Designing a nanobody against a rhodanese-like protein from Fodinibius

A surface built largely of loops poses a chemical problem: exposed backbone groups, charges and hydrophobic side chains lie close together, and a binder must repay each for the water it displaces. The target here, a rhodanese-like domain-containing protein from Fodinibius, presents such a site, bordered by short helical stretches. Nothing below comes from binding experiments; all structures and outcomes are predicted.

Target sequence: MQRISATHLHDRMTSENRPVLINALSEEAFEAKRIPGSINITEHNLECATNVIPDKDQDIVVYCANADCDASPKLAEKLTEMGYNNVWDFEEGLAGWRSEGYRLTGTDVS

Starting nanobody: QVQLVESGGGLVQPGRSLRLSCAASGYSLRNVIVAWYRQAPGKQRELVASILLESYIKYADSVKGRFTISRDNGKNTVYLQMNSLKPEDTAVYYCNVNDEEYWGQGTQVTVSS

Predicted complex (target, then binder):
Amino acid sequence: MQRISATHLHDRMTSENRPVLINALSEEAFEAKRIPGSINITEHNLECATNVIPDKDQDIVVYCANADCDASPKLAEKLTEMGYNNVWDFEEGLAGWRSEGYRLTGTDVS
Amino acid sequence: QVQLVESGGGLVQPGRSLRLSCAASGYSLRNVIVAWYRQAPGKQRELVASILLESYIKYADSVKGRFTISRDNGKNTVYLQMNSLKPEDTAVYYCNVNDEEYWGQGTQVTVSS
């Protein structure tokens, strides 16, 4: 499983090489605060990933709240076990994104 | 530079259908969340539907079963099929990509007997 930095993820999200960006937190947390352009998939609905992302060679980045959150590395590991070939963990998560000064969105963001 | 053009709005009677289009130019919709929002006069803009790829789809409860979002990557376009239209669906409809802060002019939908 590969790791990606906040600056590299930001560069990729603004390029033609955009990955599918997955927030591994609860739906409530996702709606409240998320990286722009992310979708929500958790361990609870992981089976839907094969329908959402049928191409196993699709680049996927998973994140959660911060480096102490294990939801994203666990989800990334499960996606890899399901046959996805290009899965990254953005382990710094929302905290790392914000510390670089990048924009967050959601109902709790002002 | 992202340029989004909404089209397909109009005046229709309740129970009829409309299909809205969101066409992008100078910007690929590949791996981009596209969302339809609507804003009625004096109301806050609200999410109607969103799609990533072909099957990550979300709908507002008020439109489930009546509206369908879909995409055509060959035309770099996302559609909103609106069936069984009601007067409360009257609004300006906007498309938005990847939660970005810019909005087009939108397309007016008016449902009135």

Numbering runs sequentially along each chain and follows no antibody scheme. Every mutation is in the binder, whose three binding loops are CDR1, CDR2 and CDR3. Each design is made from and compared with the reference, the best design so far, initially the starting nanobody.

Design 1. Problem: Does N31D strengthen binding to the target? Solution: No, predicted binding gets weaker. In CDR1, N31 lies against target R18 and hydrogen-bonds to its backbone. Aspartate hardly reaches R18, and binder S28 loses its bond there too, although binder K58 gains a salt bridge to target E27. The amide's ability to donate a hydrogen bond, which a carboxylate lacks, probably matters.

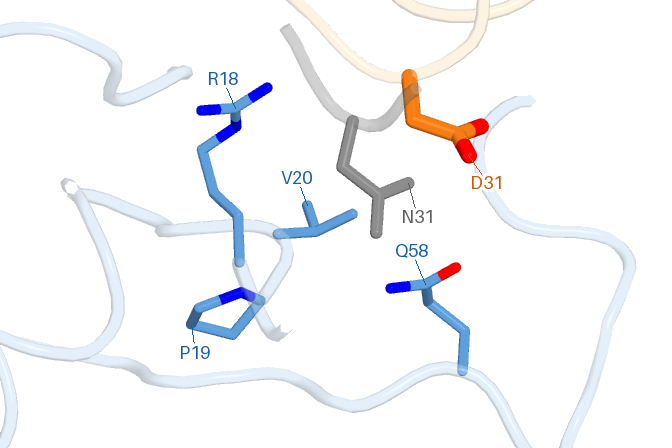
N31D near target R18, V20 and Q58, with the old side chain gray, the new one orange and target residues blue. Each close-up shows one of several predicted models, with close polar atoms joined by dashes; the discussion ignores those that don't recur across predictions.

Design 2. Problem: Could you say whether Y56K tends to improve or spoil binding? Solution: It is predicted to spoil it badly. Y56 in CDR2 rests on target I39 and V52 and hydrogen-bonds to the backbone of target N40. With lysine, no reliable bound arrangement emerges. A flexible, charged chain is presumably a poor cover for this hydrophobic patch.

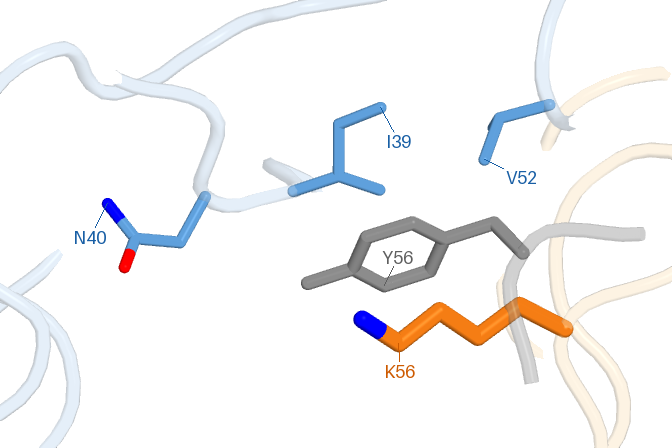
Y56K beside target I39, N40 and V52.

Design 3. Problem: How would D99K change engagement with the target? Solution: It greatly weakens predicted engagement. D99 in CDR3 forms a salt bridge with target R34, touches P36 and T105, and hydrogen-bonds with G37 and R103. The lysine variant cannot be placed with confidence, plausibly because it brings a positive charge up to an arginine.

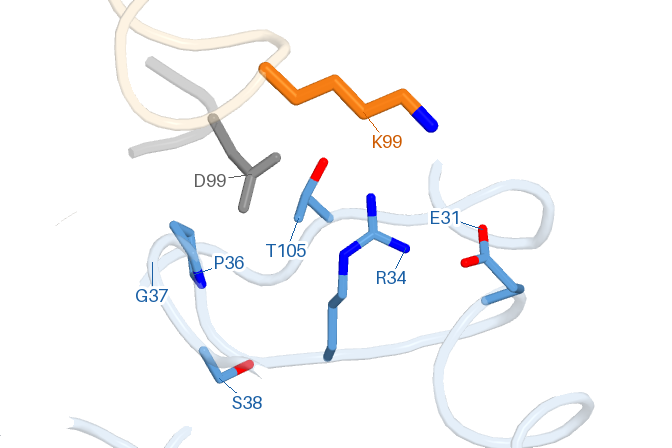
D99K with target R34, P36, G37 and T105.

Design 4. Problem: For R30L, in which direction does binding move? Solution: Neither way, by prediction. Binder position 30, in CDR1, bonds to target R18 through its own backbone, and leucine keeps that bond. The side chain's charge thus seems dispensable. The mutation is not carried forward.

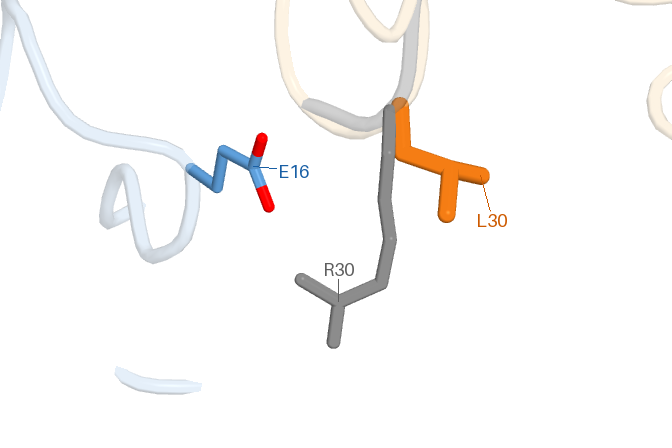
R30L near target E16.

Design 5. Problem: Might S55D be expected to bind more poorly? Solution: Yes, much poorer binding is expected. S55 in CDR2 hydrogen-bonds to the backbone of target N51, in a helical stretch. Aspartate leaves the complex without a dependable pose. A small hydroxyl can donate to a backbone carbonyl, whereas a carboxylate would likely be repelled.

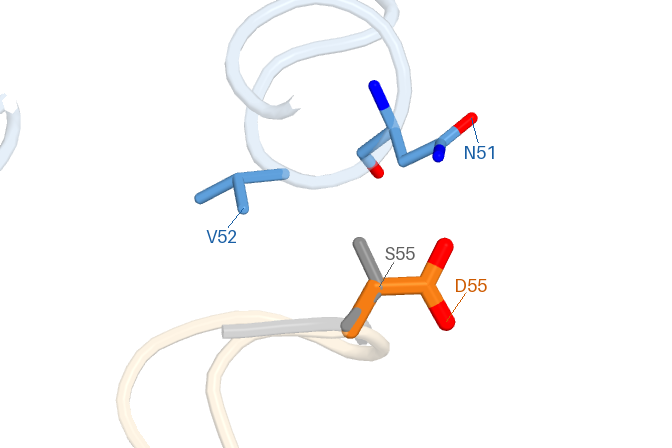
S55D beside target N51 and V52.

Design 6. Problem: Does L53I strengthen binding? Solution: No, predicted binding gets far weaker. Binder L53 in CDR2 nestles against target V52 and I53, and the isoleucine variant finds no convincing fit. Both residues are equally large and hydrophobic, so shape is the likely cause: isoleucine branches closer to the backbone.

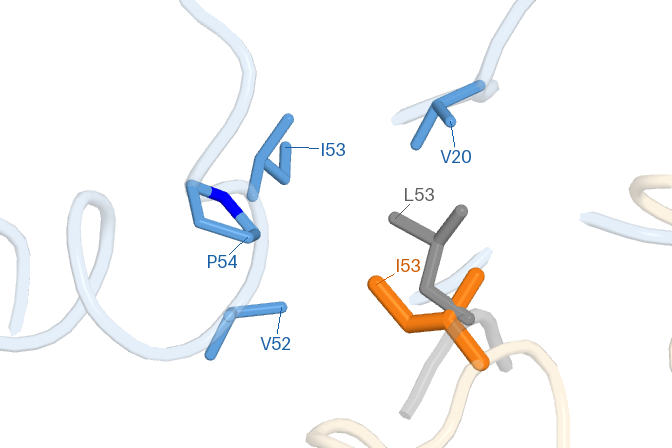
L53I among target V20, V52, I53 and P54.

Design 7. Problem: Would you expect N98I to improve or spoil binding? Solution: It seems to do neither in the prediction. N98 in CDR3 lies against target G37, which isoleucine only grazes. Binder I33, Y56 and E101 also lose contact with target G37, I39 and R103, respectively. The contacts do not explain why this costs so little. The reference stays.

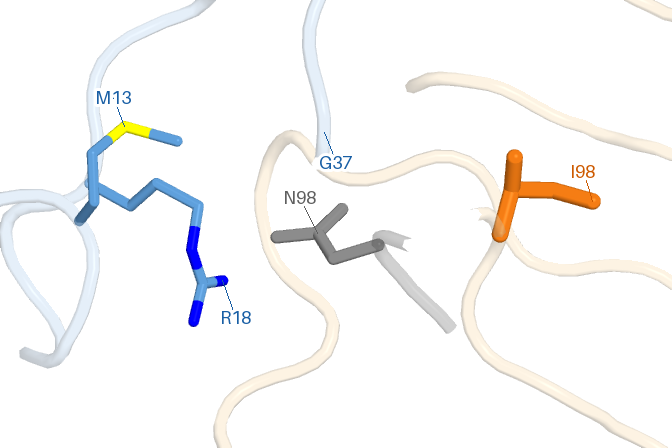
N98I with target M13, R18 and G37.

Design 8. Problem: How would N98G change engagement? Solution: It weakens computed engagement. Glycine also scarcely meets target G37, and binder E101 again leaves target R103. Since isoleucine is tolerated despite the same losses, a side chain here may serve to fill space or steady CDR3.

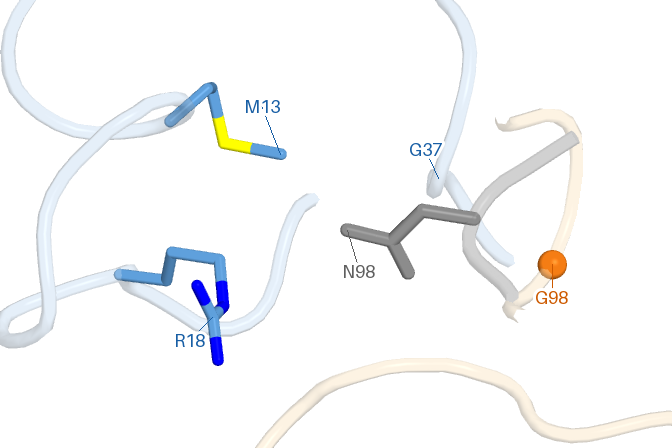
N98G with target M13, R18 and G37.

Design 9. Problem: For S28I, which way does binding shift? Solution: Downward: predicted binding deteriorates. S28 in CDR1 bonds through its backbone to target R18, whereas isoleucine leans on target E16. Binder N98 gains a hydrogen bond to R18 but leaves target G37, and binder E101 leaves target R103. The bulkier residue may nudge the loops out of position.

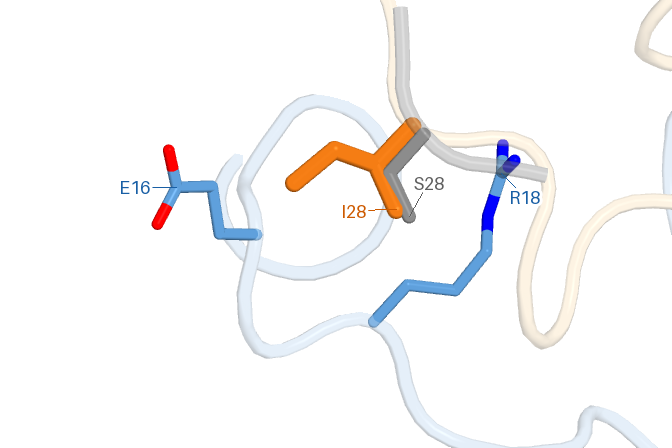
S28I near target E16 and R18.

Design 10. Problem: Might D99E be expected to bind more poorly? Solution: No; it is predicted to bind better, and it becomes the reference. Glutamate keeps the salt bridge to target R34, the contact with P36 and the hydrogen bonds with G37 and R103, giving up only T105. No new contact explains the gain, but the extra methylene may let the carboxylate reach its partners with less strain.

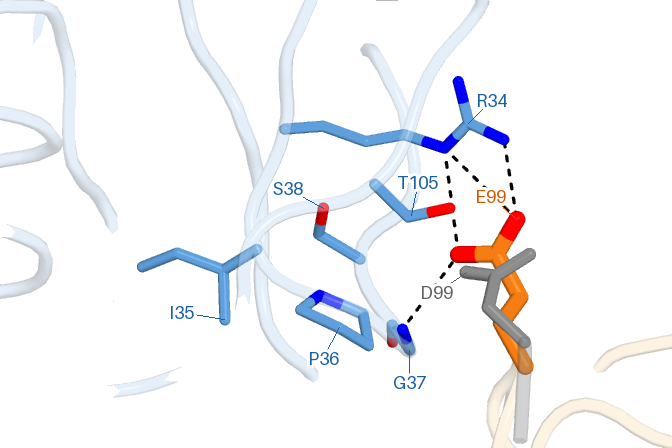
D99E with target R34, P36, G37 and T105.

Design 11. Problem: Does S28G strengthen binding? Solution: No, predicted binding stays about the same, so the D99E reference stands. Glycine gives up the backbone bond to target R18, and binder Y27 slips off that arginine too. Losing this bond is apparently affordable, which points to bulk as the trouble with S28I.

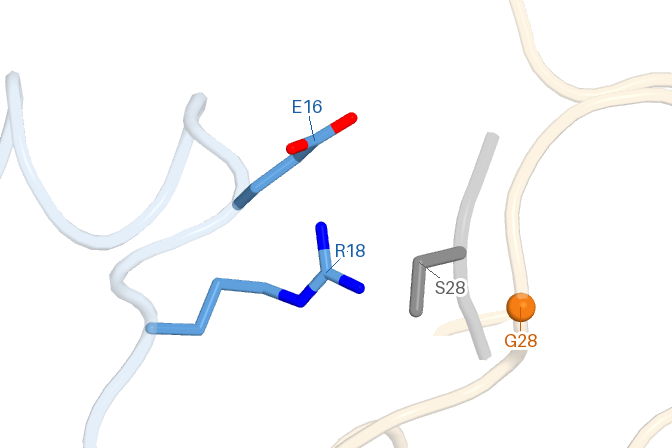
S28G near target E16 and R18.

Design 12. Problem: Can you tell whether Y56S tends to improve or spoil binding? Solution: It is predicted to spoil it severely, leaving no trustworthy pose. Serine keeps a hydroxyl but is probably too short to cover target I39 and V52 or reach the N40 backbone. Together with Y56K, this suggests that the aromatic ring's size and shape matter.

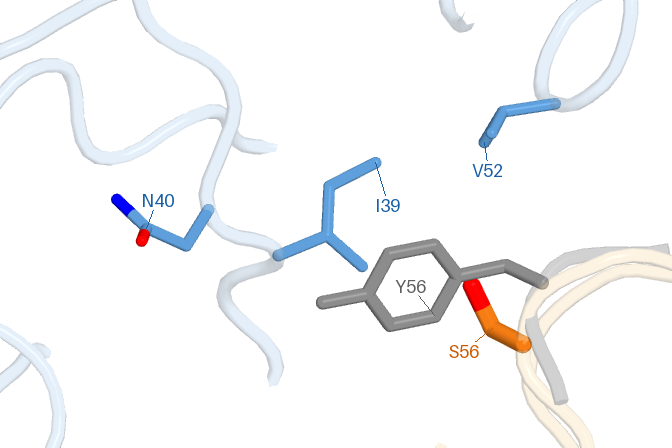
Y56S beside target I39, N40 and V52.

Design 13. Problem: How would I33L change engagement? Solution: It strengthens predicted engagement, making I33L/D99E the reference. I33 in CDR1 touches target G37, S38 and I39, while leucine touches only G37. However, binder N31 and L52 now both reach target V20, on a strand. Moving the branch point may let these neighbors settle against that hydrophobic residue.

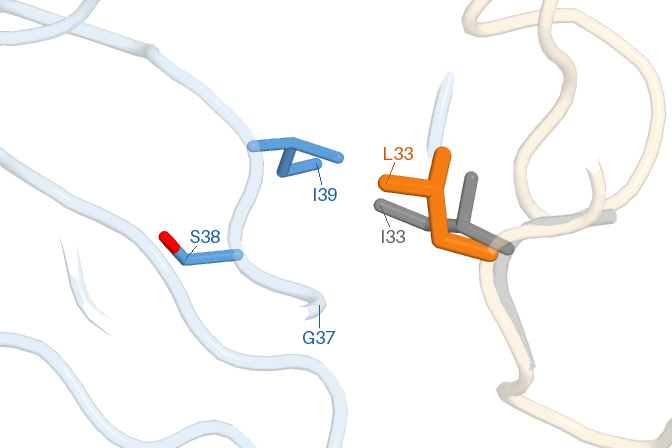
I33L beside target G37, S38 and I39.

Design 14. Problem: For N31E, what is the direction of any change in binding? Solution: Sharply downward, by prediction. In the reference, N31 lies on target R18 and V20 and hydrogen-bonds to target Q58 and the R18 backbone. Glutamate holds no lasting contact, and binder Y27, S28 and R30 lose their contacts with R18. New contacts from binder K58 to target E27 and binder N98 to target R18 do not compensate. As with N31D, a nearby arginine does not seem enough to make an acid welcome.

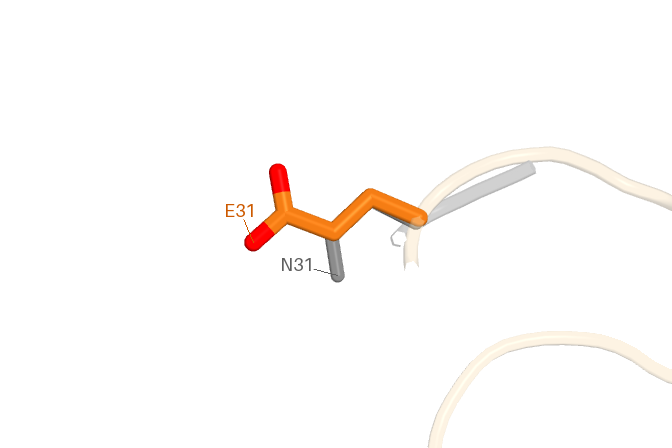
N31E, with the old binder laid onto the new pose and no target residue close enough to be drawn.

Design 15. Problem: Might E99D, made with L33 in place, be expected to bind more poorly? Solution: Yes, far poorer binding is expected. Aspartate keeps glutamate's partners and regains target T105. Binder S55 adds a bond to the target V52 backbone and binder K58 a salt bridge to target E27, while binder N31 loses target V20. These contacts hardly explain so large a drop, but both comparisons of the two acids favor the longer one.

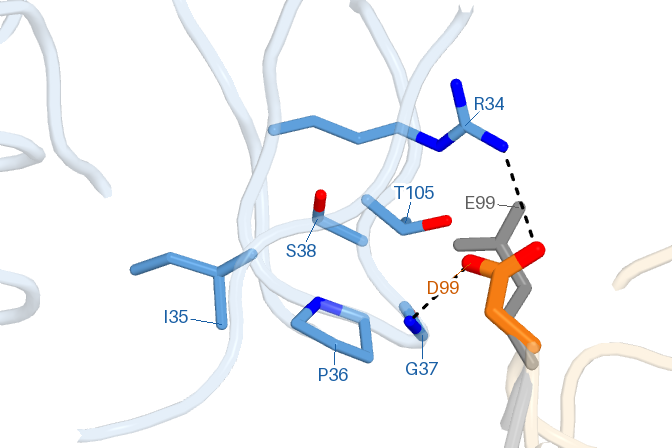
E99D with target R34, P36, G37 and T105.

Design 16. Problem: Does V32D strengthen binding? Solution: No, predicted binding is about unchanged, and the reference stays. V32 in CDR1 rests on target R18, which aspartate merely brushes. Binder Y27 moves from R18 to target E16, and binder S28 and R30 lose their backbone bonds to R18, while binder N31 and N98 form new ones, through the backbone in N31's case. The exchanges appear to balance.

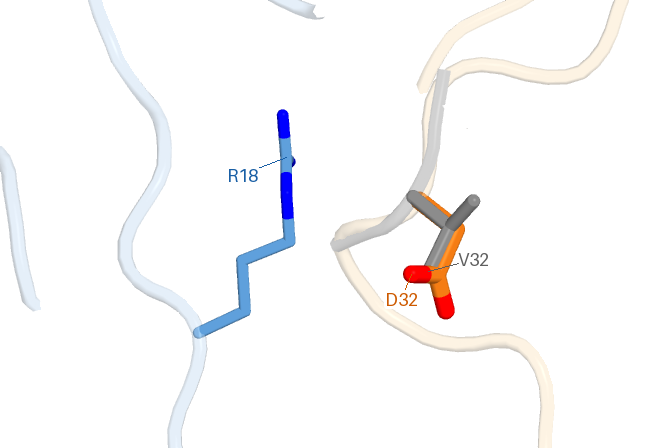
V32D near target R18.

The best design overall is I33L/D99E, with a confidently modelled interface and much better predicted binding than the starting nanobody.

Final sequence: QVQLVESGGGLVQPGRSLRLSCAASGYSLRNVLVAWYRQAPGKQRELVASILLESYIKYADSVKGRFTISRDNGKNTVYLQMNSLKPEDTAVYYCNVNEEEYWGQGTQVTVSS

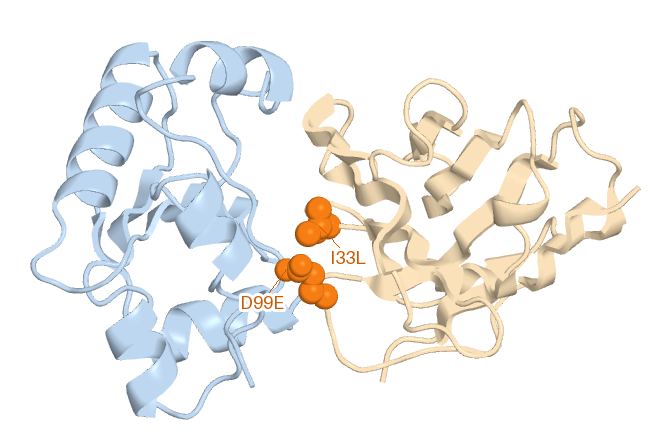
The whole final complex, with the target pale blue, the binder pale orange and the I33L/D99E side chains as orange spheres.

What does this target want from a binder? The predictions favor an acid at binder position 99 facing target R34, with glutamate preferred to aspartate. In CDR2 they favor leucine at 53 and tyrosine at 56 over the hydrophobic patch of target V20, I39, V52 and I53, with a small hydroxyl at 55 for the target N51 backbone. In CDR1 they favor a neutral amide at 31 against target R18, leucine at 33 and a small residue at 28. Binder positions 30 and 32 each tolerate the one replacement tried, and 98 accepts asparagine or isoleucine.

The predictions argue against acids at binder positions 31 and 55, lysine at 56 or 99, serine at 56, isoleucine at 28 or 53, and glycine at 98. At this site, side-chain length and branching appear to matter alongside charge, so even conservative swaps can shift predicted binding considerably.